Q: The target is a bacterial STAS domain-containing protein: MSTESIPVTVNGKVAIVTAPSYVNEKSAEAISEECSGLITDGVSLILIDMKECRMVNSVGVAIIIEIIEVLDEQGGSLGFCSLSETIAKTFQIMGLKELAGMYSDQEEALAALAAA

The starting binder is a nanobody: QVQLVESGGGLVQAGGSLRLSCAVSGRTSSIYAMGWFRQAPGKEREFVATIRWSDGSTLYADSVKGRFTISRDTAKNMVFLQMNSLKIEDTALYYCAVTVFRTSGLSTSPRNYLYWGQGTQVTVSS

Here is the predicted structure of the unmutated complex.
Amino acid sequence: MSTESIPVTVNGKVAIVTAPSYVNEKSAEAISEECSGLITDGVSLILIDMKECRMVNSVGVAIIIEIIEVLDEQGGSLGFCSLSETIAKTFQIMGLKELAGMYSDQEEALAALAAA
Amino acid sequence: QVQLVESGGGLVQAGGSLRLSCAVSGRTSSIYAMGWFRQAPGKEREFVATIRWSDGSTLYADSVKGRFTISRDTAKNMVFLQMNSLKIEDTALYYCAVTVFRTSGLSTSPRNYLYWGQGTQVTVSS
């Protein structure tokens, strides 16, 4: 099921990618595939909406970190929004707060990404 | 960043052989897979072959299976395409490409390859 389509919408210059309920190796690879197409097409601002995500594992997070690094090299930025308290704590422990912006919801994220 | 330089293209008679080379420089530690794509005039860029950097796994387009072989030299950061039994329809501009993105399996889509070479022309004559 993690290999089904990853929803993507565009709001202004920001592509919004919706993460599935479990971000693991397989679903993170699906996210990576969507992001690779966006980045290759010239998108520099990606927001991963974590509203539906209830669990992550270390391999899945490592794949997402690789995406953050590539986007950074291209002069872009990746952010997250709508993290559960558990996921936010996990991301903090893994050091993602130093790598990407984290926002309460899409509205806050879009405002921050547009201002940058 | 990654830079790619292809070489080895040229004019060859049908049934002949050519070997394409692609040298990769820059941030090569990020390479996940390397591939060859081709584009004939008036057509979209199409997948030819790809090889995973870590373990050498390969995937080929059906149109080239048994005739083309992709290989890699990880010590020299090079990828090669041996093209045998060339046909007129193999005439195209051949591109080397790199993906740094981890995907499910090896990707055949050009959209998953971020870095590209300039291309080398292969022309097969009757």

How does it sit?

A: All structures and binding effects here are computed predictions, not measurements. Residues are numbered sequentially along each chain, without an antibody numbering scheme.

The nanobody meets an acidic, helical face of the target, mostly through CDR3. Binder V100 rests against target V70, F101 against S36, I39 and V70, and T103 against E33. Binder R102 reaches toward E25 and E29, and R111 toward D41, while N112 and Y115 hydrogen-bond to S36 and Q74 respectively. From CDR1, R27 forms a salt bridge with target E73. This design is the first template, meaning the best so far, against which each mutant is compared.

Q: Should R102G be considered a predicted gain-of-binding variant?

A: No, it is predicted to lose binding by a wide margin. Binder R102 forms salt bridges with target E25 and E29, lies against I63 and makes a backbone hydrogen bond to S32. With glycine, the nanobody has no reliable placement. Losing the charge and the long side chain probably removes an anchor, and glycine may also loosen the loop.

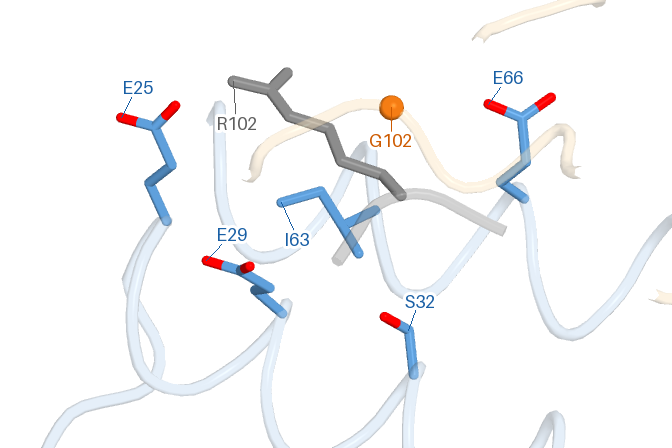
R102G near target E25, E29, S32, I63 and E66, with the old side chain gray, the new one orange and target residues blue. Dashes in these pictures mark polar contacts in a single prediction; only those that persist from model to model count as bonds in the text.

Q: Predicted gain, loss or no change from R102G with Y115F?

A: A large predicted loss, again without a dependable pose. Phenylalanine keeps the ring of binder Y115, which hydrogen-bonds to target Q74, but lacks its hydroxyl. R102G is already very damaging alone, so this says little about Y115F.

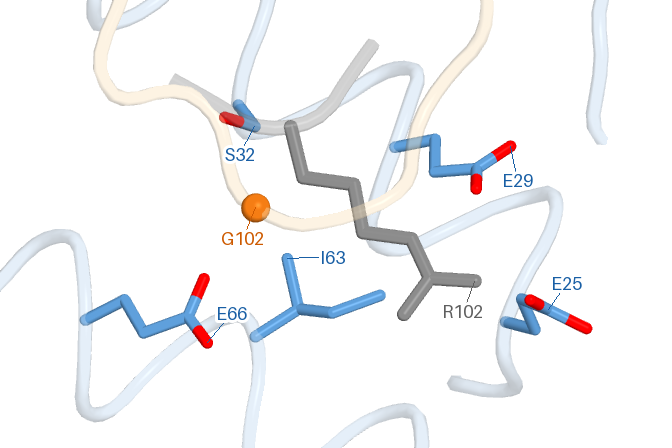
R102G, with the mutant laid onto the template's pose, near target E25, E29, S32, I63 and E66.

Q: Would ordering R111Q be expected to give me a better binder than I have now?

A: No, a much worse one is expected. Binder R111 lies against target G37 and hydrogen-bonds to its backbone, makes a backbone hydrogen bond to T40, and pairs with D41. The glutamine mutant finds no convincing position. Glutamine can still donate hydrogen bonds, but it is shorter and neutral, which suggests that this site needs arginine's reach and charge.

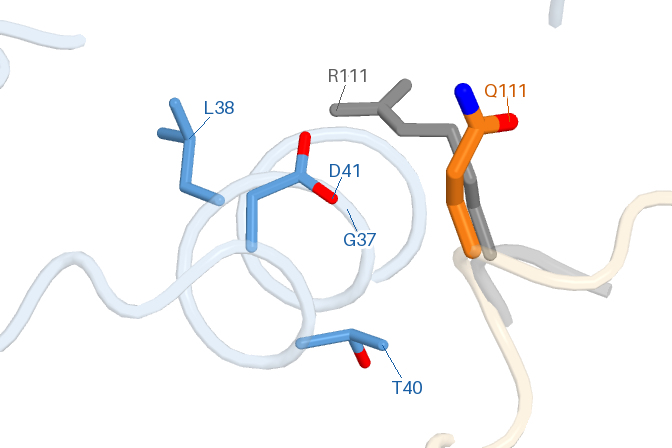
R111Q beside target G37, L38, T40 and D41.

Q: True or false: F101N with R111Y strengthens predicted binding.

A: False; predicted binding gets far weaker, and the pose is uncertain. Asparagine puts a small polar group where the ring of F101 covered target I39 and V70, and tyrosine cannot reproduce the salt bridge from R111 to D41. Either could be responsible.

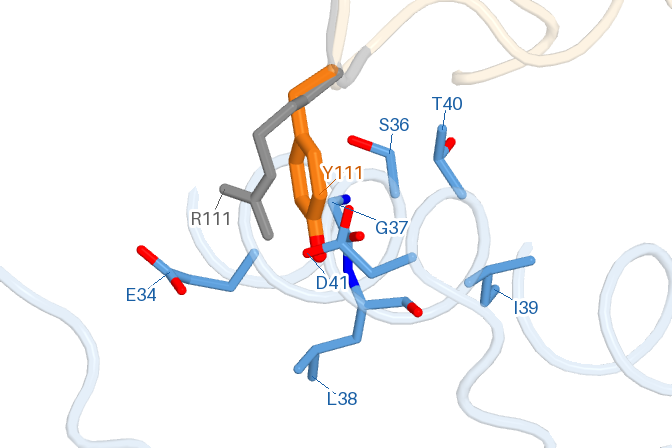
R111Y, with the mutant laid onto the template's pose, near target G37, T40 and D41.

Q: Does Y115R count as a gain of binding in the predictions?

A: No, it is predicted to lose heavily. Binder Y115 hydrogen-bonds to target Q74, and with arginine there, no trustworthy pose emerges. A positive charge near target E73 might look attractive, but tyrosine's shape or hydrogen-bond geometry seems to matter more.

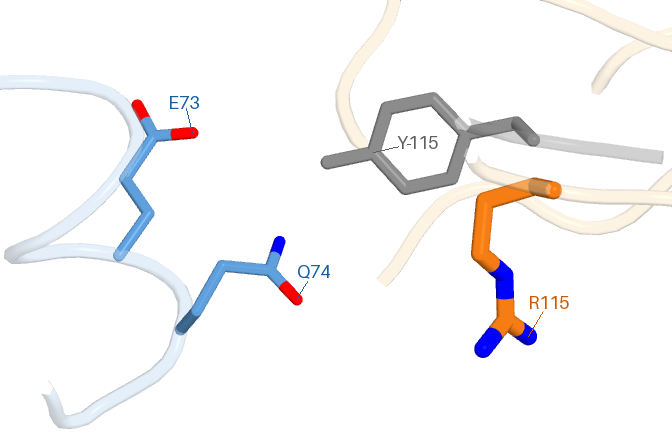
Y115R beside target E73 and Q74.

Q: Gain, loss or no change in predicted binding from S30R with M34I?

A: A predicted gain, and this mutant becomes the template. In CDR1, S30 had no stable contact with the target, whereas R30 forms salt bridges with E69 and E73 and lies against the latter. A long, positive side chain plausibly suits that acidic patch. Binder position 34 makes no lasting contact as either methionine or isoleucine, but it could act through the nanobody's core, so the credit belongs to the pair.

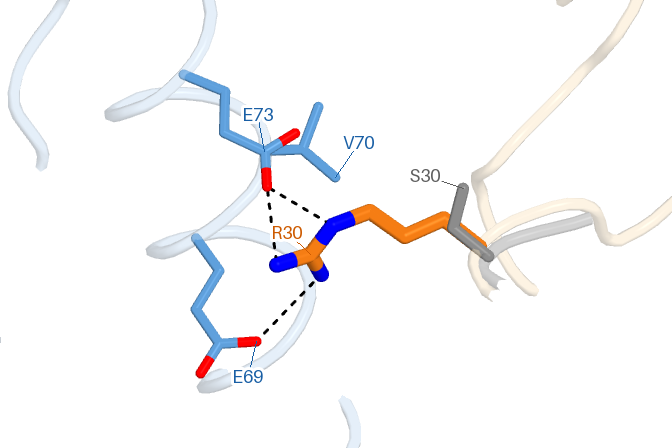
S30R beside target E69, V70 and E73.

Q: Should I expect a better binder if I order F101D with R102M?

A: No, expect a far worse one, with no reliable pose. Aspartate brings negative charge to the largely hydrophobic patch under F101, on an already acidic face. Methionine keeps much of the length of R102 but cannot form its salt bridges with target E25 and E29. Both look unfavorable, though their effects cannot be separated.

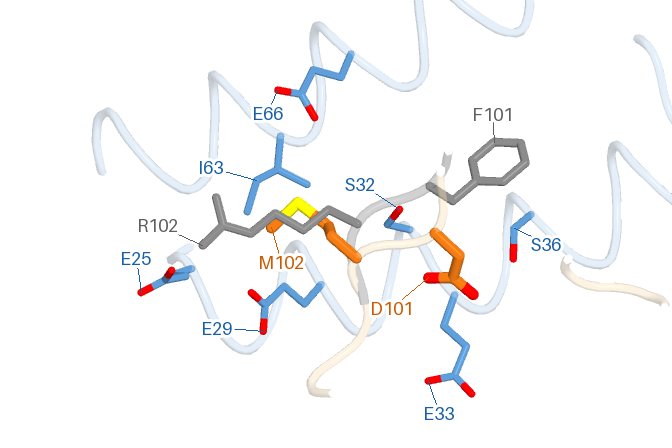
F101D and R102M, with the mutant laid onto the template's pose, near target E25, E29, S36 and I63.

Q: True or false: Y113R is predicted to strengthen binding.

A: False; predicted binding is much weaker, and the nanobody's placement becomes doubtful. Binder Y113 only grazes target T40, so its contacts do not explain the loss. The aromatic ring may help hold CDR3 in shape.

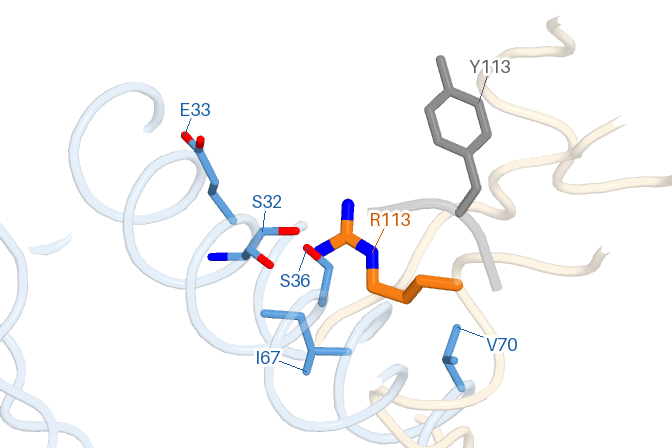
Y113R, with the mutant laid onto the template's pose, near target S32, E33, S36, I67 and V70.

Q: Should F101L with S104T be considered a predicted gain-of-binding variant?

A: Yes, it is predicted to gain binding, and both mutations join the template. Binder L101 keeps phenylalanine's contacts with target S36 and V70, gives up I39, and reaches E66 and I67. S104 only brushed target E29, whereas T104 touches S2 and makes a backbone hydrogen bond to E33. Elsewhere, binder N112 adds a backbone hydrogen bond to S36, while R30 and R102 lose their close packing with E73 and E25 respectively.

Leucine may fit better between the helices, and branched threonine may steady the loop, but neither is tested alone.

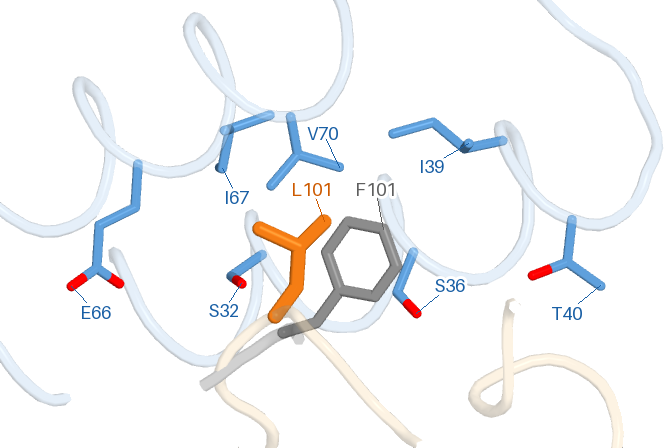
F101L among target S36, I39, E66, I67 and V70.

Q: What is the prediction for T104Q with R111N: gain, loss or no change?

A: A large predicted loss, with no credible pose. Glutamine replaces the compact threonine beside target E33, and asparagine is short and uncharged where R111 reached D41. That fits the earlier replacements of R111 and leaves the effect of T104Q unknown.

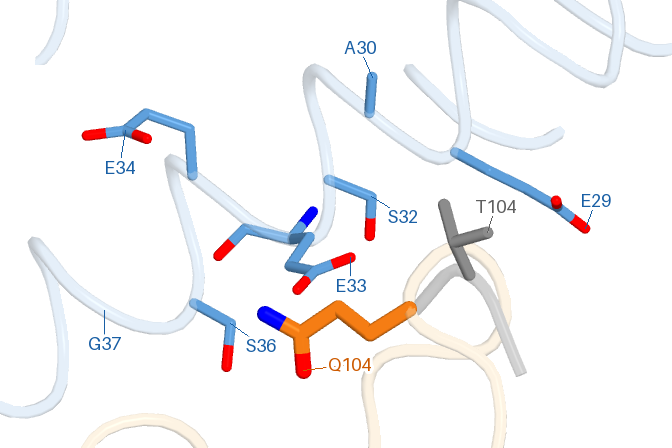
T104Q, with the mutant laid onto the template's pose, near target E29, S32 and E33.

Q: Would ordering T99A give me a better predicted binder than the template?

A: Yes, a better one is predicted, and it is the new template. Neither threonine nor alanine at binder position 99 keeps any contact with the target. However, R102 gains a salt bridge with target E66, while N112 loses its backbone hydrogen bond to S36. A smaller side chain at the base of CDR3 may let the loop settle differently, so the benefit appears to be indirect.

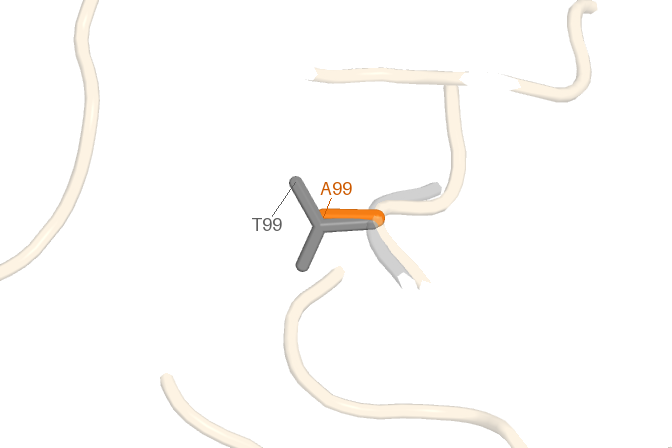
T99A, with no target residue close enough to be drawn.

Q: True or false: T103A with Y113R improves predicted binding.

A: False; predicted binding falls sharply, and the pose is unresolved. Alanine trims the side chain that rested against target E33. Y113R caused a large loss by itself in an earlier template, so T103A cannot be judged.

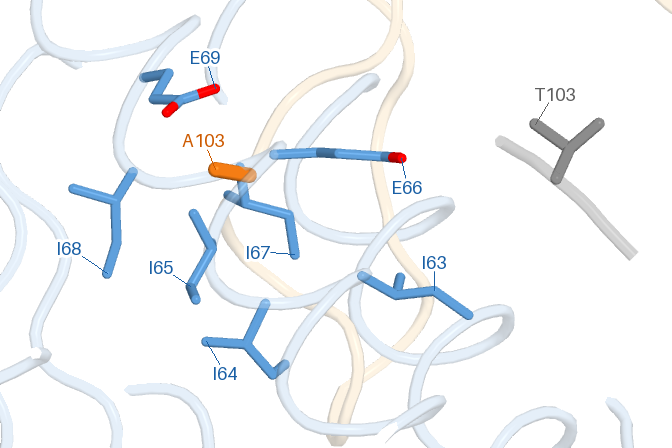
T103A, with the mutant laid onto the template's pose, near target I63, E66 and I67.

Q: Is T103G with Y113D predicted to be a gain-of-binding variant?

A: No, it is predicted to lose a great deal, without settling into a dependable pose. Glycine removes the side chain that met target E33, and aspartate replaces the tyrosine that skimmed T40. Every mutant with a charge of either sign at binder position 113 fares badly, consistent with a need for the ring, though T103G may contribute here.

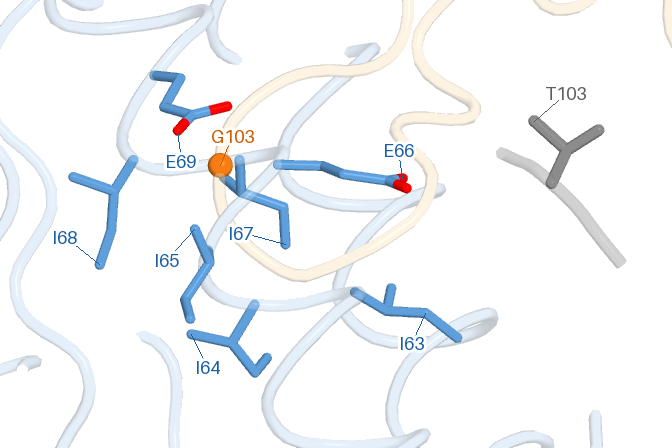
T103G, with the mutant laid onto the template's pose, near target I63, E66 and I67.

Q: Predicted gain, loss or no change from V100P?

A: A predicted loss. Proline still rests against target V70, as valine did, but binder R30 gives up its salt bridge with E73 and instead pairs with and lies against E66. Proline restricts the backbone and lacks an amide hydrogen, so it may disturb how CDR3 and CDR1 sit together.

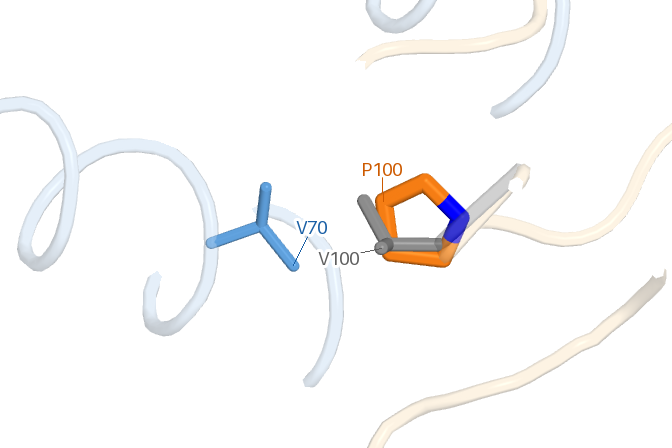
V100P beside target V70.

Q: Would R30S with N112D be expected to bind better than what I have now?

A: No, it is expected to bind far worse. Binder R30 paired with target E69 and E73 and touched V70, while serine holds no steady contact. N112 hydrogen-bonded to S36 and the backbone of E33, whereas D112 loses those bonds and sets its negative charge close to E33. Binder L101 also loses contact with E66. Lost attraction and added repulsion could both contribute.

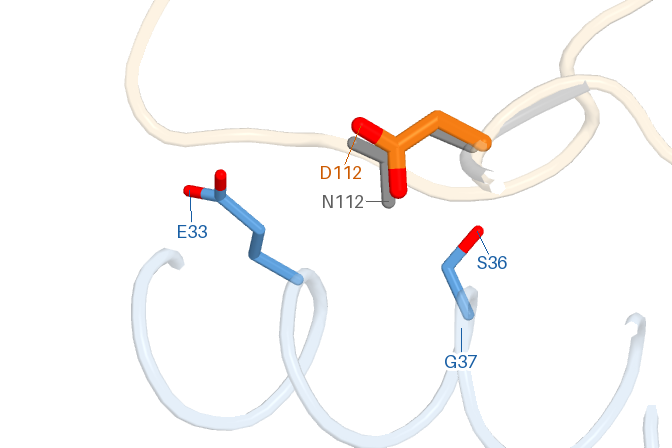
N112D beside target E33, S36 and G37.

Q: Which design comes out best overall?

A: The one carrying S30R, M34I, T99A, F101L and S104T, which has a confidently modelled interface and is predicted to bind far better than the start: QVQLVESGGGLVQAGGSLRLSCAVSGRTSRIYAIGWFRQAPGKEREFVATIRWSDGSTLYADSVKGRFTISRDTAKNMVFLQMNSLKIEDTALYYCAVAVLRTTGLSTSPRNYLYWGQGTQVTVSS

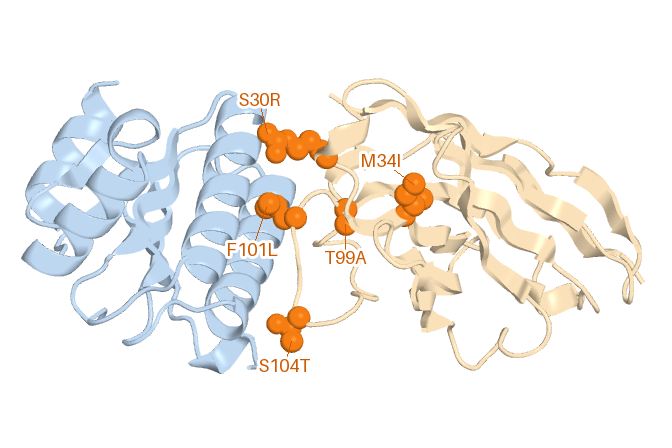
The final complex, with the target pale blue, the binder pale orange and side chains that differ from the start shown as orange spheres.

Q: What does this target want from a binder?

A: The predictions favor arginines placed to meet its acidic residues: binder R102 at target E29 and E66, R111 at D41, R30 at E69 and E73, and R27 at E73. The evidence is strongest for R102 and R111, where single replacements are very costly.

Between these, they favor hydrophobic side chains, with binder V100 and L101 over target V70 and its neighbors, and L114 against I39 and Q74. Neutral polar residues complete the modelled interface: binder T103, T104 and N112 around target E33 and S36, and Y115 at Q74. Small A99 and aromatic Y113 are favored despite little or no contact, probably because they shape the loop.

The predictions argue against removing the arginines, putting proline at binder position 100, or swapping Y113 or Y115 for arginine, so positive charge does not help everywhere. Polar or acidic residues at 101 and aspartate at 112 also look best avoided, although they appear only alongside other mutations.